Mutational analysis of an antibody Fv modelled against an ASCH domain protein

The target was an ASCH domain-containing protein from Aeromicrobium, possibly a single domain of the full protein.

Target sequence: MTFTLRAGDRVMVNGRLRNVTALDAVWAPRVRDRLVELARVRSTTTYGALKEDLGLPHPANGFGRILDLVAEDCRRRQEPRLDALVVTVEHDEVGAGHGEGAAAQREKVYAHWV

Starting Fv: VH: QVQLQESGAEVMKPGASVKISCKATGYSFADYSMEWMKQRPGGGLEYIGEIIPLVNNTYYNEKFKGKATFTADTSSNTAYMQLSSLTSEDSAVYYCARLTNPGEYWGQGTTLTVSS VL: DIELTQSPATLSVTPGDSVSLSCRASQSVVNFLHWYQQKSHEPPRLLIKYASELASGIPSRFSGSGSGTDFTLSINSVETEDFGMYFCGQSLTRLLTFGGGTKLEIK

Folding the sequences together gives this model.
Amino acid sequence: MTFTLRAGDRVMVNGRLRNVTALDAVWAPRVRDRLVELARVRSTTTYGALKEDLGLPHPANGFGRILDLVAEDCRRRQEPRLDALVVTVEHDEVGAGHGEGAAAQREKVYAHWV
Amino acid sequence: QVQLQESGAEVMKPGASVKISCKATGYSFADYSMEWMKQRPGGGLEYIGEIIPLVNNTYYNEKFKGKATFTADTSSNTAYMQLSSLTSEDSAVYYCARLTNPGEYWGQGTTLTVSS
Amino acid sequence: DIELTQSPATLSVTPGDSVSLSCRASQSVVNFLHWYQQKSHEPPRLLIKYASELASGIPSRFSGSGSGTDFTLSINSVETEDFGMYFCGQSLTRLLTFGGGTKLEIK
Repeated sequence: MTFTLRAGDRVMVNGRLRNVTALDAVWAPRVRDRLVELARVRSTTTYGALKEDLGLPHPANGFGRILDLVAEDCRRRQEPRLDALVVTVEHDEVGAGHGEGAAAQREKVYAHWV
Repeated sequence: QVQLQESGAEVMKPGASVKISCKATGYSFADYSMEWMKQRPGGGLEYIGEIIPLVNNTYYNEKFKGKATFTADTSSNTAYMQLSSLTSEDSAVYYCARLTNPGEYWGQGTTLTVSS
Repeated sequence: DIELTQSPATLSVTPGDSVSLSCRASQSVVNFLHWYQQKSHEPPRLLIKYASELASGIPSRFSGSGSGTDFTLSINSVETEDFGMYFCGQSLTRLLTFGGGTKLEIK
């Protein structure tokens, strides 16, 4: 497992100063590793699937923070944003892989990892 | 303000175990990763691993699995590293460190001598 | 493991000289390369973080450059307190690794 952020690090994400919590430091690397696995097979996931697959203990409002930390790790590594692989479900759930440019970002992720 | 105070020098016999302590002051001990390093005389630094005290999560360099064991006591703000089955190869200075942004802080070092 | 190779092993200089120390990584560490100074019987002291950022309280005569696999620590006009050991370390991976060091000694 590799991850550039440690518990207690202070990082600027989307104009907000965030602290990496102890829980974030345990689980963000695991989320990254799962997204790398998906990237290698040109797949996507959702918040719900990822939580189920990994047994994430975070409440629903903590998923955005985890994905922001994964995205910041990607930025620091000069890699495409892995959080683009987390898409919305078919209903009204909004994930980090939704929005303008997300599909293009996913293609960059696949090009990097495949 | 941030200070890491390690326990004193140890002289041990081969086969014994030792527990080195690192008391943290000046910050929220439980919330920060703490790293452990080894430095043999005249040698470079070697990373042993880390602990996240709040959740008791550990990571070890494979080279030290079975040799080093980390624990932490959040009530006393003290991290511990136990070294087992000591040999002369374990003679070194051991550091605890907090390497997280924004600042980096090191203990003063604990000298361990293992001799018959 | 990412191996860091430092050169030269020893630099002998006179105060006032300018010097450069080299650190090479076995694979890219992007800019996750840090420089440390260590004097006898003391813990390491962070000088440069992320290849080129001066750590708090470090004199401006220290500077760092490089990215990927090749990194340089420069000391402009060495002062007597600068003599000691210098190490590079990388933090791109969770398994931190360090170079073997360069000894800066008085000529």

The site comprised the target's N-terminal loop (M1 to A7), the following strand (G8 to V11), a helical face (A22 to P29) and a helix end (R76 to Q78). All structures and binding effects were computational predictions, and nothing was measured experimentally. Heavy- and light-chain residues carry the prefixes H: and L: and are numbered sequentially along each chain; target residues have no prefix. Each mutant was compared with the parent, the best design up to that point.

1. H:S33→M replaced a CDR-H1 serine that hydrogen-bonded to the backbone of A7 through both its main chain and its side chain. The variant showed greatly reduced predicted binding and was discarded. No reliable complex was obtained. Methionine lacks the hydroxyl and was probably too long for a position so close to the target backbone.

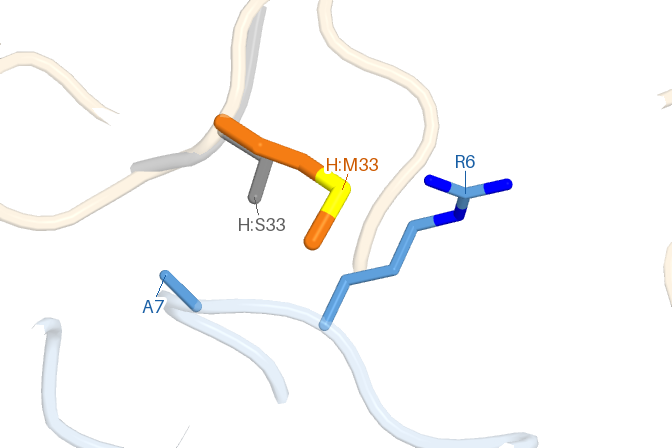
H:S33→M on the parent's pose near R6 and A7, with the old side chain gray, the new one orange and target residues blue. Throughout, dashed lines are the polar contacts of just the one model drawn; the text goes by what most predictions agree on, which may be fewer bonds.

2. L:L96→V shortened a CDR-L3 leucine that only grazed R6. Predicted engagement with the target fell sharply, and the leucine stayed. The mutant could not be placed with confidence. So slight a contact did not explain the loss, although the leucine may have supported the surrounding loops.

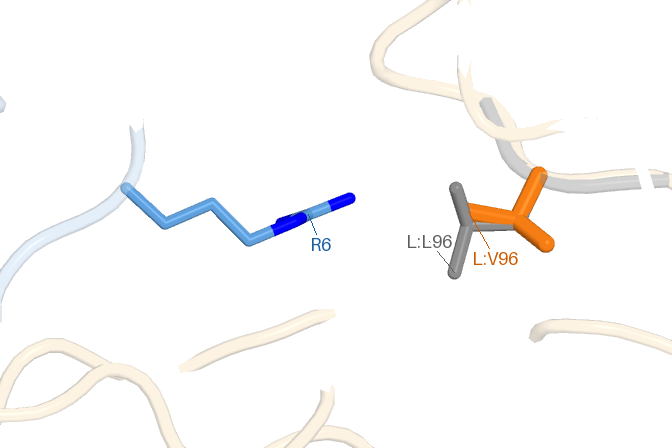
L:L96→V on the parent's pose, with R6.

3. L:F32→H exchanged a CDR-L1 ring that lay against T4 and R76. Carrying this mutation, the modelled complex appeared about as stable as the parent, which was retained. Histidine still packed on R76 and hydrogen-bonded to its backbone, but lost the T4 contact. The gain and loss plausibly cancelled.

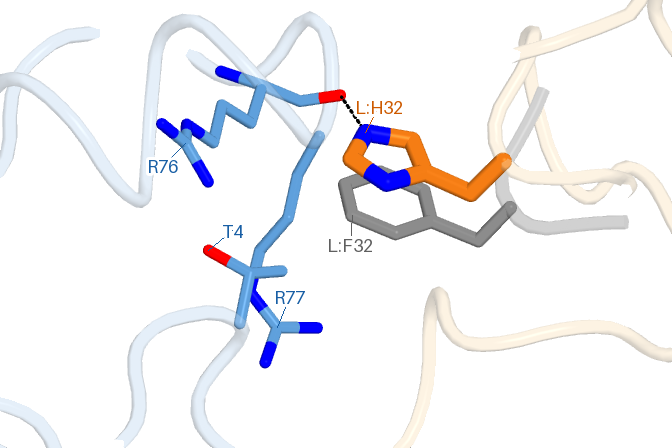
L:F32→H with T4, R76 and R77.

4. H:T100→R altered a CDR-H3 threonine that packed against R6 and D9. The variant showed far weaker predicted binding and was dropped. Its binding mode was uncertain. Although D9 offered an opposite charge, arginine probably crowded the loop and brought positive charge too near R6.

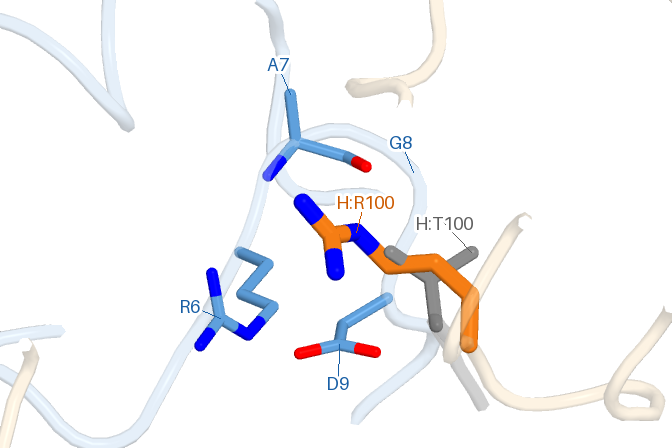
H:T100→R on the parent's pose, with R6 through D9.

5. L:V30→W enlarged a CDR-L1 valine resting on R77 and Q78. Engagement was predicted to fade markedly, so the valine was kept. No dependable arrangement emerged, suggesting that the indole ring was too bulky to fit against this helix end.

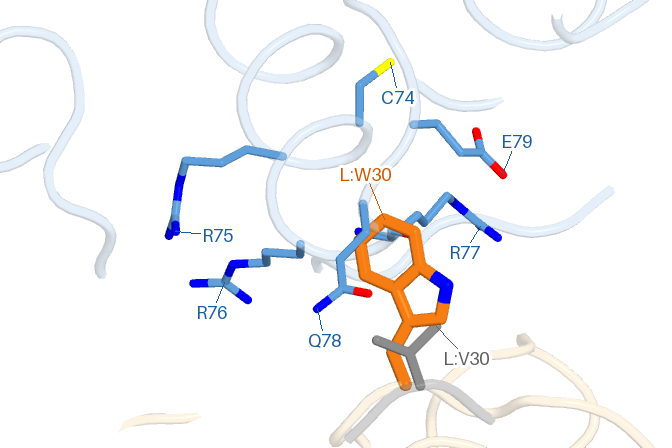
L:V30→W on the parent's pose, with C74 through E79.

6. H:N57→V replaced a CDR-H2 asparagine that contacted V26. With this mutation, the modelled complex appeared more stable, and the mutant became the parent. Valine also packed on V26, while the H:S33 side chain lost its hydrogen bond to A7. A nonpolar partner probably suited V26 better than an amide, which gives up favorable contacts with water when buried.

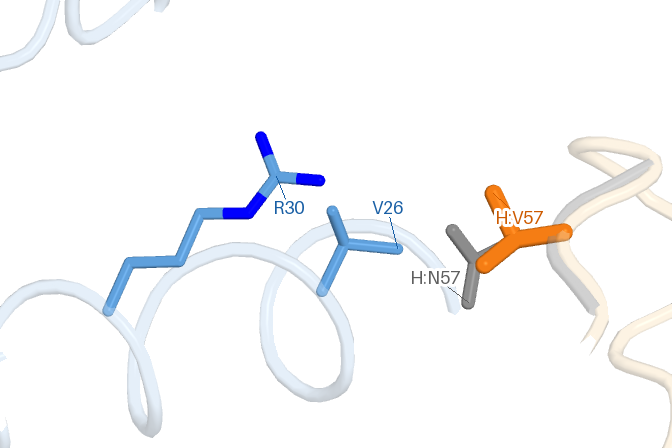
H:N57→V with V26 and R30.

7. H:E35→K reversed the charge of a CDR-H1 glutamate that formed a salt bridge with R6. The variant showed much poorer predicted binding and was rejected. Modelling gave no trustworthy complex. Repulsion between the lysine and R6 was the likely cause.

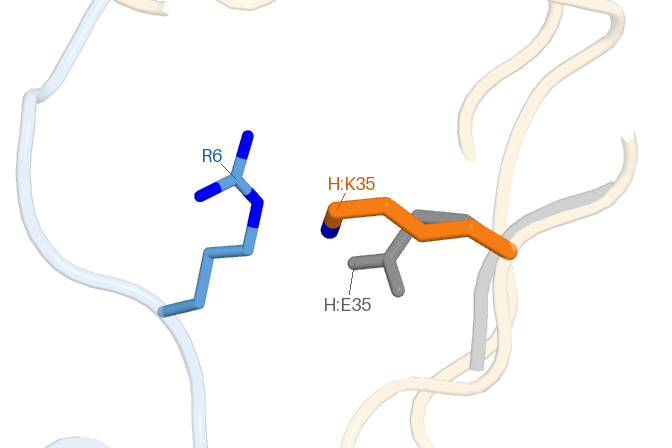
H:E35→K on the parent's pose, with R6.

8. H:E35→Q exchanged the same salt-bridging glutamate for its neutral amide. Predicted engagement strengthened, and the mutation was carried forward. Glutamine made only marginal contact with R6, and H:T100 no longer packed on that arginine, so the contacts did not account for the gain. Burying the carboxylate may have cost more than the salt bridge repaid. Taken with the lysine result, this suggested that the position preferred a neutral side chain to either charge.

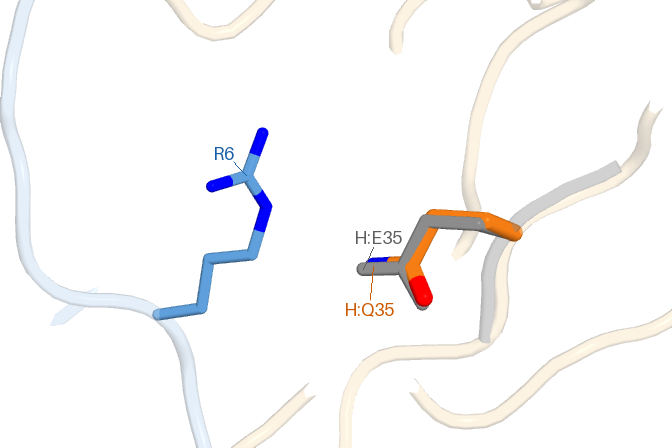
H:E35→Q with R6.

9. H:V55→S changed a CDR-H2 valine that packed on A22. Carrying it, the computed complex appeared less stable than the parent, and the valine was retained. Serine left A22 and merely brushed V26. Packing appeared between H:E50 and R6, H:I52 and A25, and H:Y59 and T2, but H:D31 lost its main-chain bond to G8 and L:V30 left R77 and Q78. Removing a nonpolar contact with the helix seemed to have shifted the whole Fv.

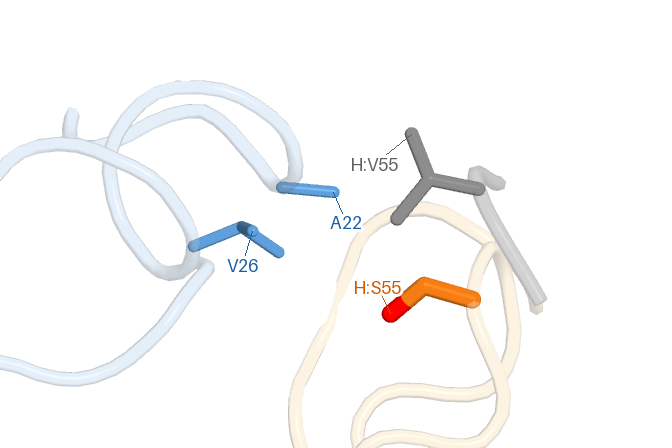
H:V55→S with A22 and V26.

10. H:D31→N neutralized a CDR-H1 aspartate whose main chain hydrogen-bonded to that of G8. The variant showed essentially unchanged predicted binding and was not adopted. Asparagine kept the same bond. Because that contact involved only backbone atoms, the side-chain charge probably mattered little.

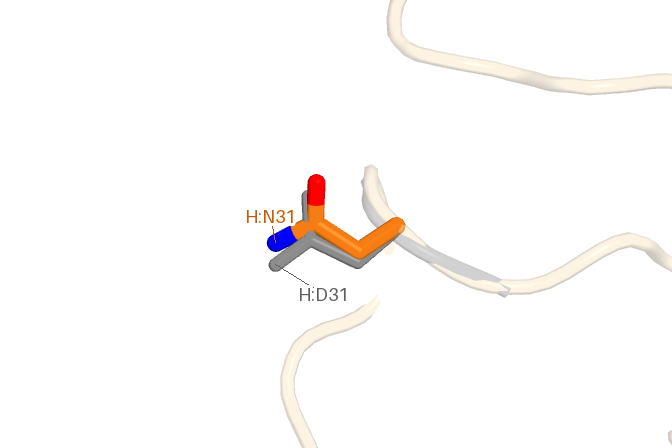
H:D31→N, with no target residue close enough to be drawn.

11. H:P102→E replaced a CDR-H3 proline that lightly touched R10. Engagement was predicted to intensify, and this mutant became the parent. Glutamate packed along R10 and formed a salt bridge with it, while the bond between H:D31 and G8 was lost. The longer, acidic side chain had apparently turned a marginal contact into a complementary charge pair.

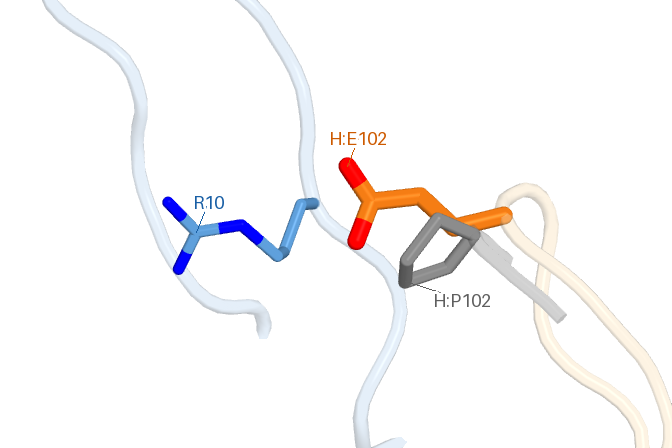
H:P102→E with R10.

12. L:T93→N altered a CDR-L3 threonine at the fringe of T2. The modelled complex carrying it appeared about as stable as the parent, so the threonine remained. Asparagine grazed M1, T2, F3 and R6, and H:Y59 gained packing on M1, but L:Y50 lost a hydrogen bond to R76. The added contacts were evidently too light to give a net benefit.

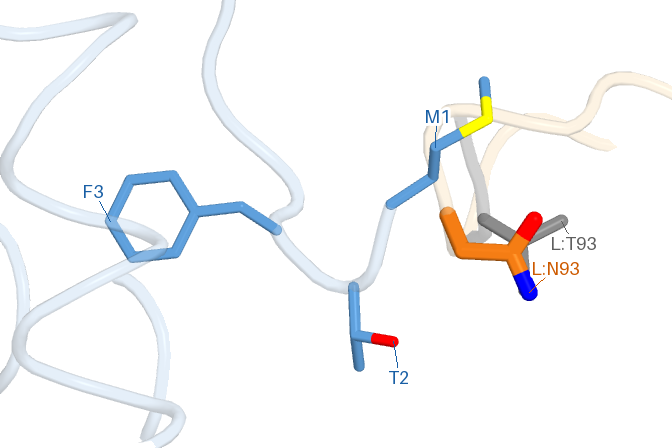
L:T93→N with M1, T2 and F3.

13. L:F32→D put an acid in place of the ring that packed on T4 and R76. The variant showed reduced predicted binding and was set aside. Aspartate formed a salt bridge with R76, and H:S33 regained its side-chain bond to A7, but the packing at the mutated position disappeared. Since histidine had been tolerated here, a flat ring against the arginine seemed more valuable than an opposite charge.

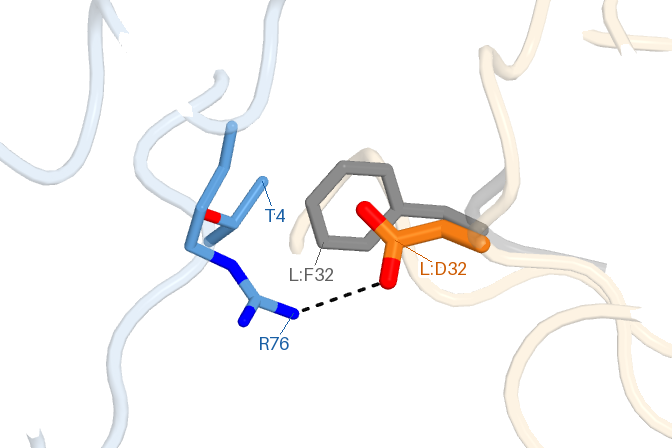
L:F32→D with T4 and R76.

14. H:N101→R changed a CDR-H3 asparagine that packed on D9, bonded to it through the main chain and also hydrogen-bonded to the R10 backbone. Predicted engagement dropped steeply, and the asparagine was kept. No convincing pose was found. Arginine was probably too long to preserve this close fit and may have been repelled by R10 and R76.

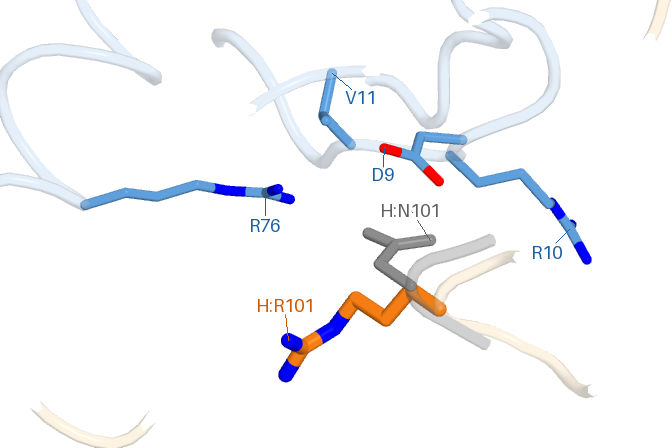
H:N101→R on the parent's pose, with D9, R10, V11 and R76.

15. L:R94→K replaced a CDR-L3 arginine in light contact with M1, A25 and P29. With this mutation, the computed complex appeared less stable, and the parent stood. Lysine packed on M1 alone. As charge was conserved, the broader guanidinium group may have spanned the N-terminus and helix better, although such faint contacts left the reason uncertain.

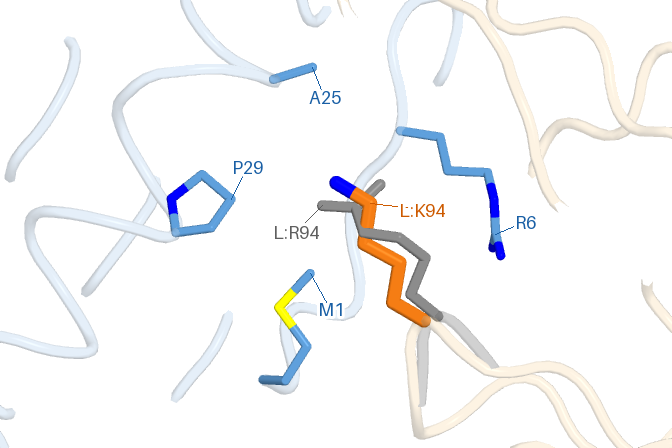
L:R94→K with M1, R6, A25 and P29.

The best design carried H:E35→Q + H:N57→V + H:P102→E. It was predicted to bind far better than the starting Fv, and its interface was modelled with confidence.

Final Fv: VH: QVQLQESGAEVMKPGASVKISCKATGYSFADYSMQWMKQRPGGGLEYIGEIIPLVNVTYYNEKFKGKATFTADTSSNTAYMQLSSLTSEDSAVYYCARLTNEGEYWGQGTTLTVSS VL: DIELTQSPATLSVTPGDSVSLSCRASQSVVNFLHWYQQKSHEPPRLLIKYASELASGIPSRFSGSGSGTDFTLSINSVETEDFGMYFCGQSLTRLLTFGGGTKLEIK

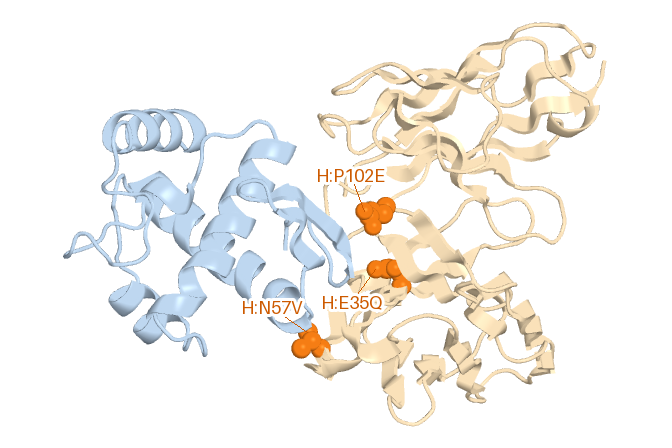
The final complex, with the target pale blue, the Fv pale orange and side chains that differ from the start shown as orange spheres.

Overall, the predictions favored a binder that held three regions of the target. Along A7 to R10, they favored a small residue at H:33, bonded to A7 through its main chain, and compact polar residues at H:100 and H:101, with H:Y32 packing on G8. An acid at H:102 paired with R10, whereas neutral glutamine was preferred at H:35 near R6. On the helix, they favored nonpolar side chains, with H:I52, H:L54 and H:V55 on A22 and H:V57 on V26. At R76 to Q78, they favored a ring at L:32 and a compact valine at L:30, while L:Y50 hydrogen-bonded to R76. L:L96 and L:R94 were best left in place despite their slight contacts.

The predictions argued against added bulk at H:33 and L:30, positive charge at H:35, H:100 and H:101, and a small polar residue at H:55. They also did not favor placing an acid opposite every target arginine: this helped at R10, but was dispensable at H:35 beside R6 and unfavorable at R76 when it displaced a ring.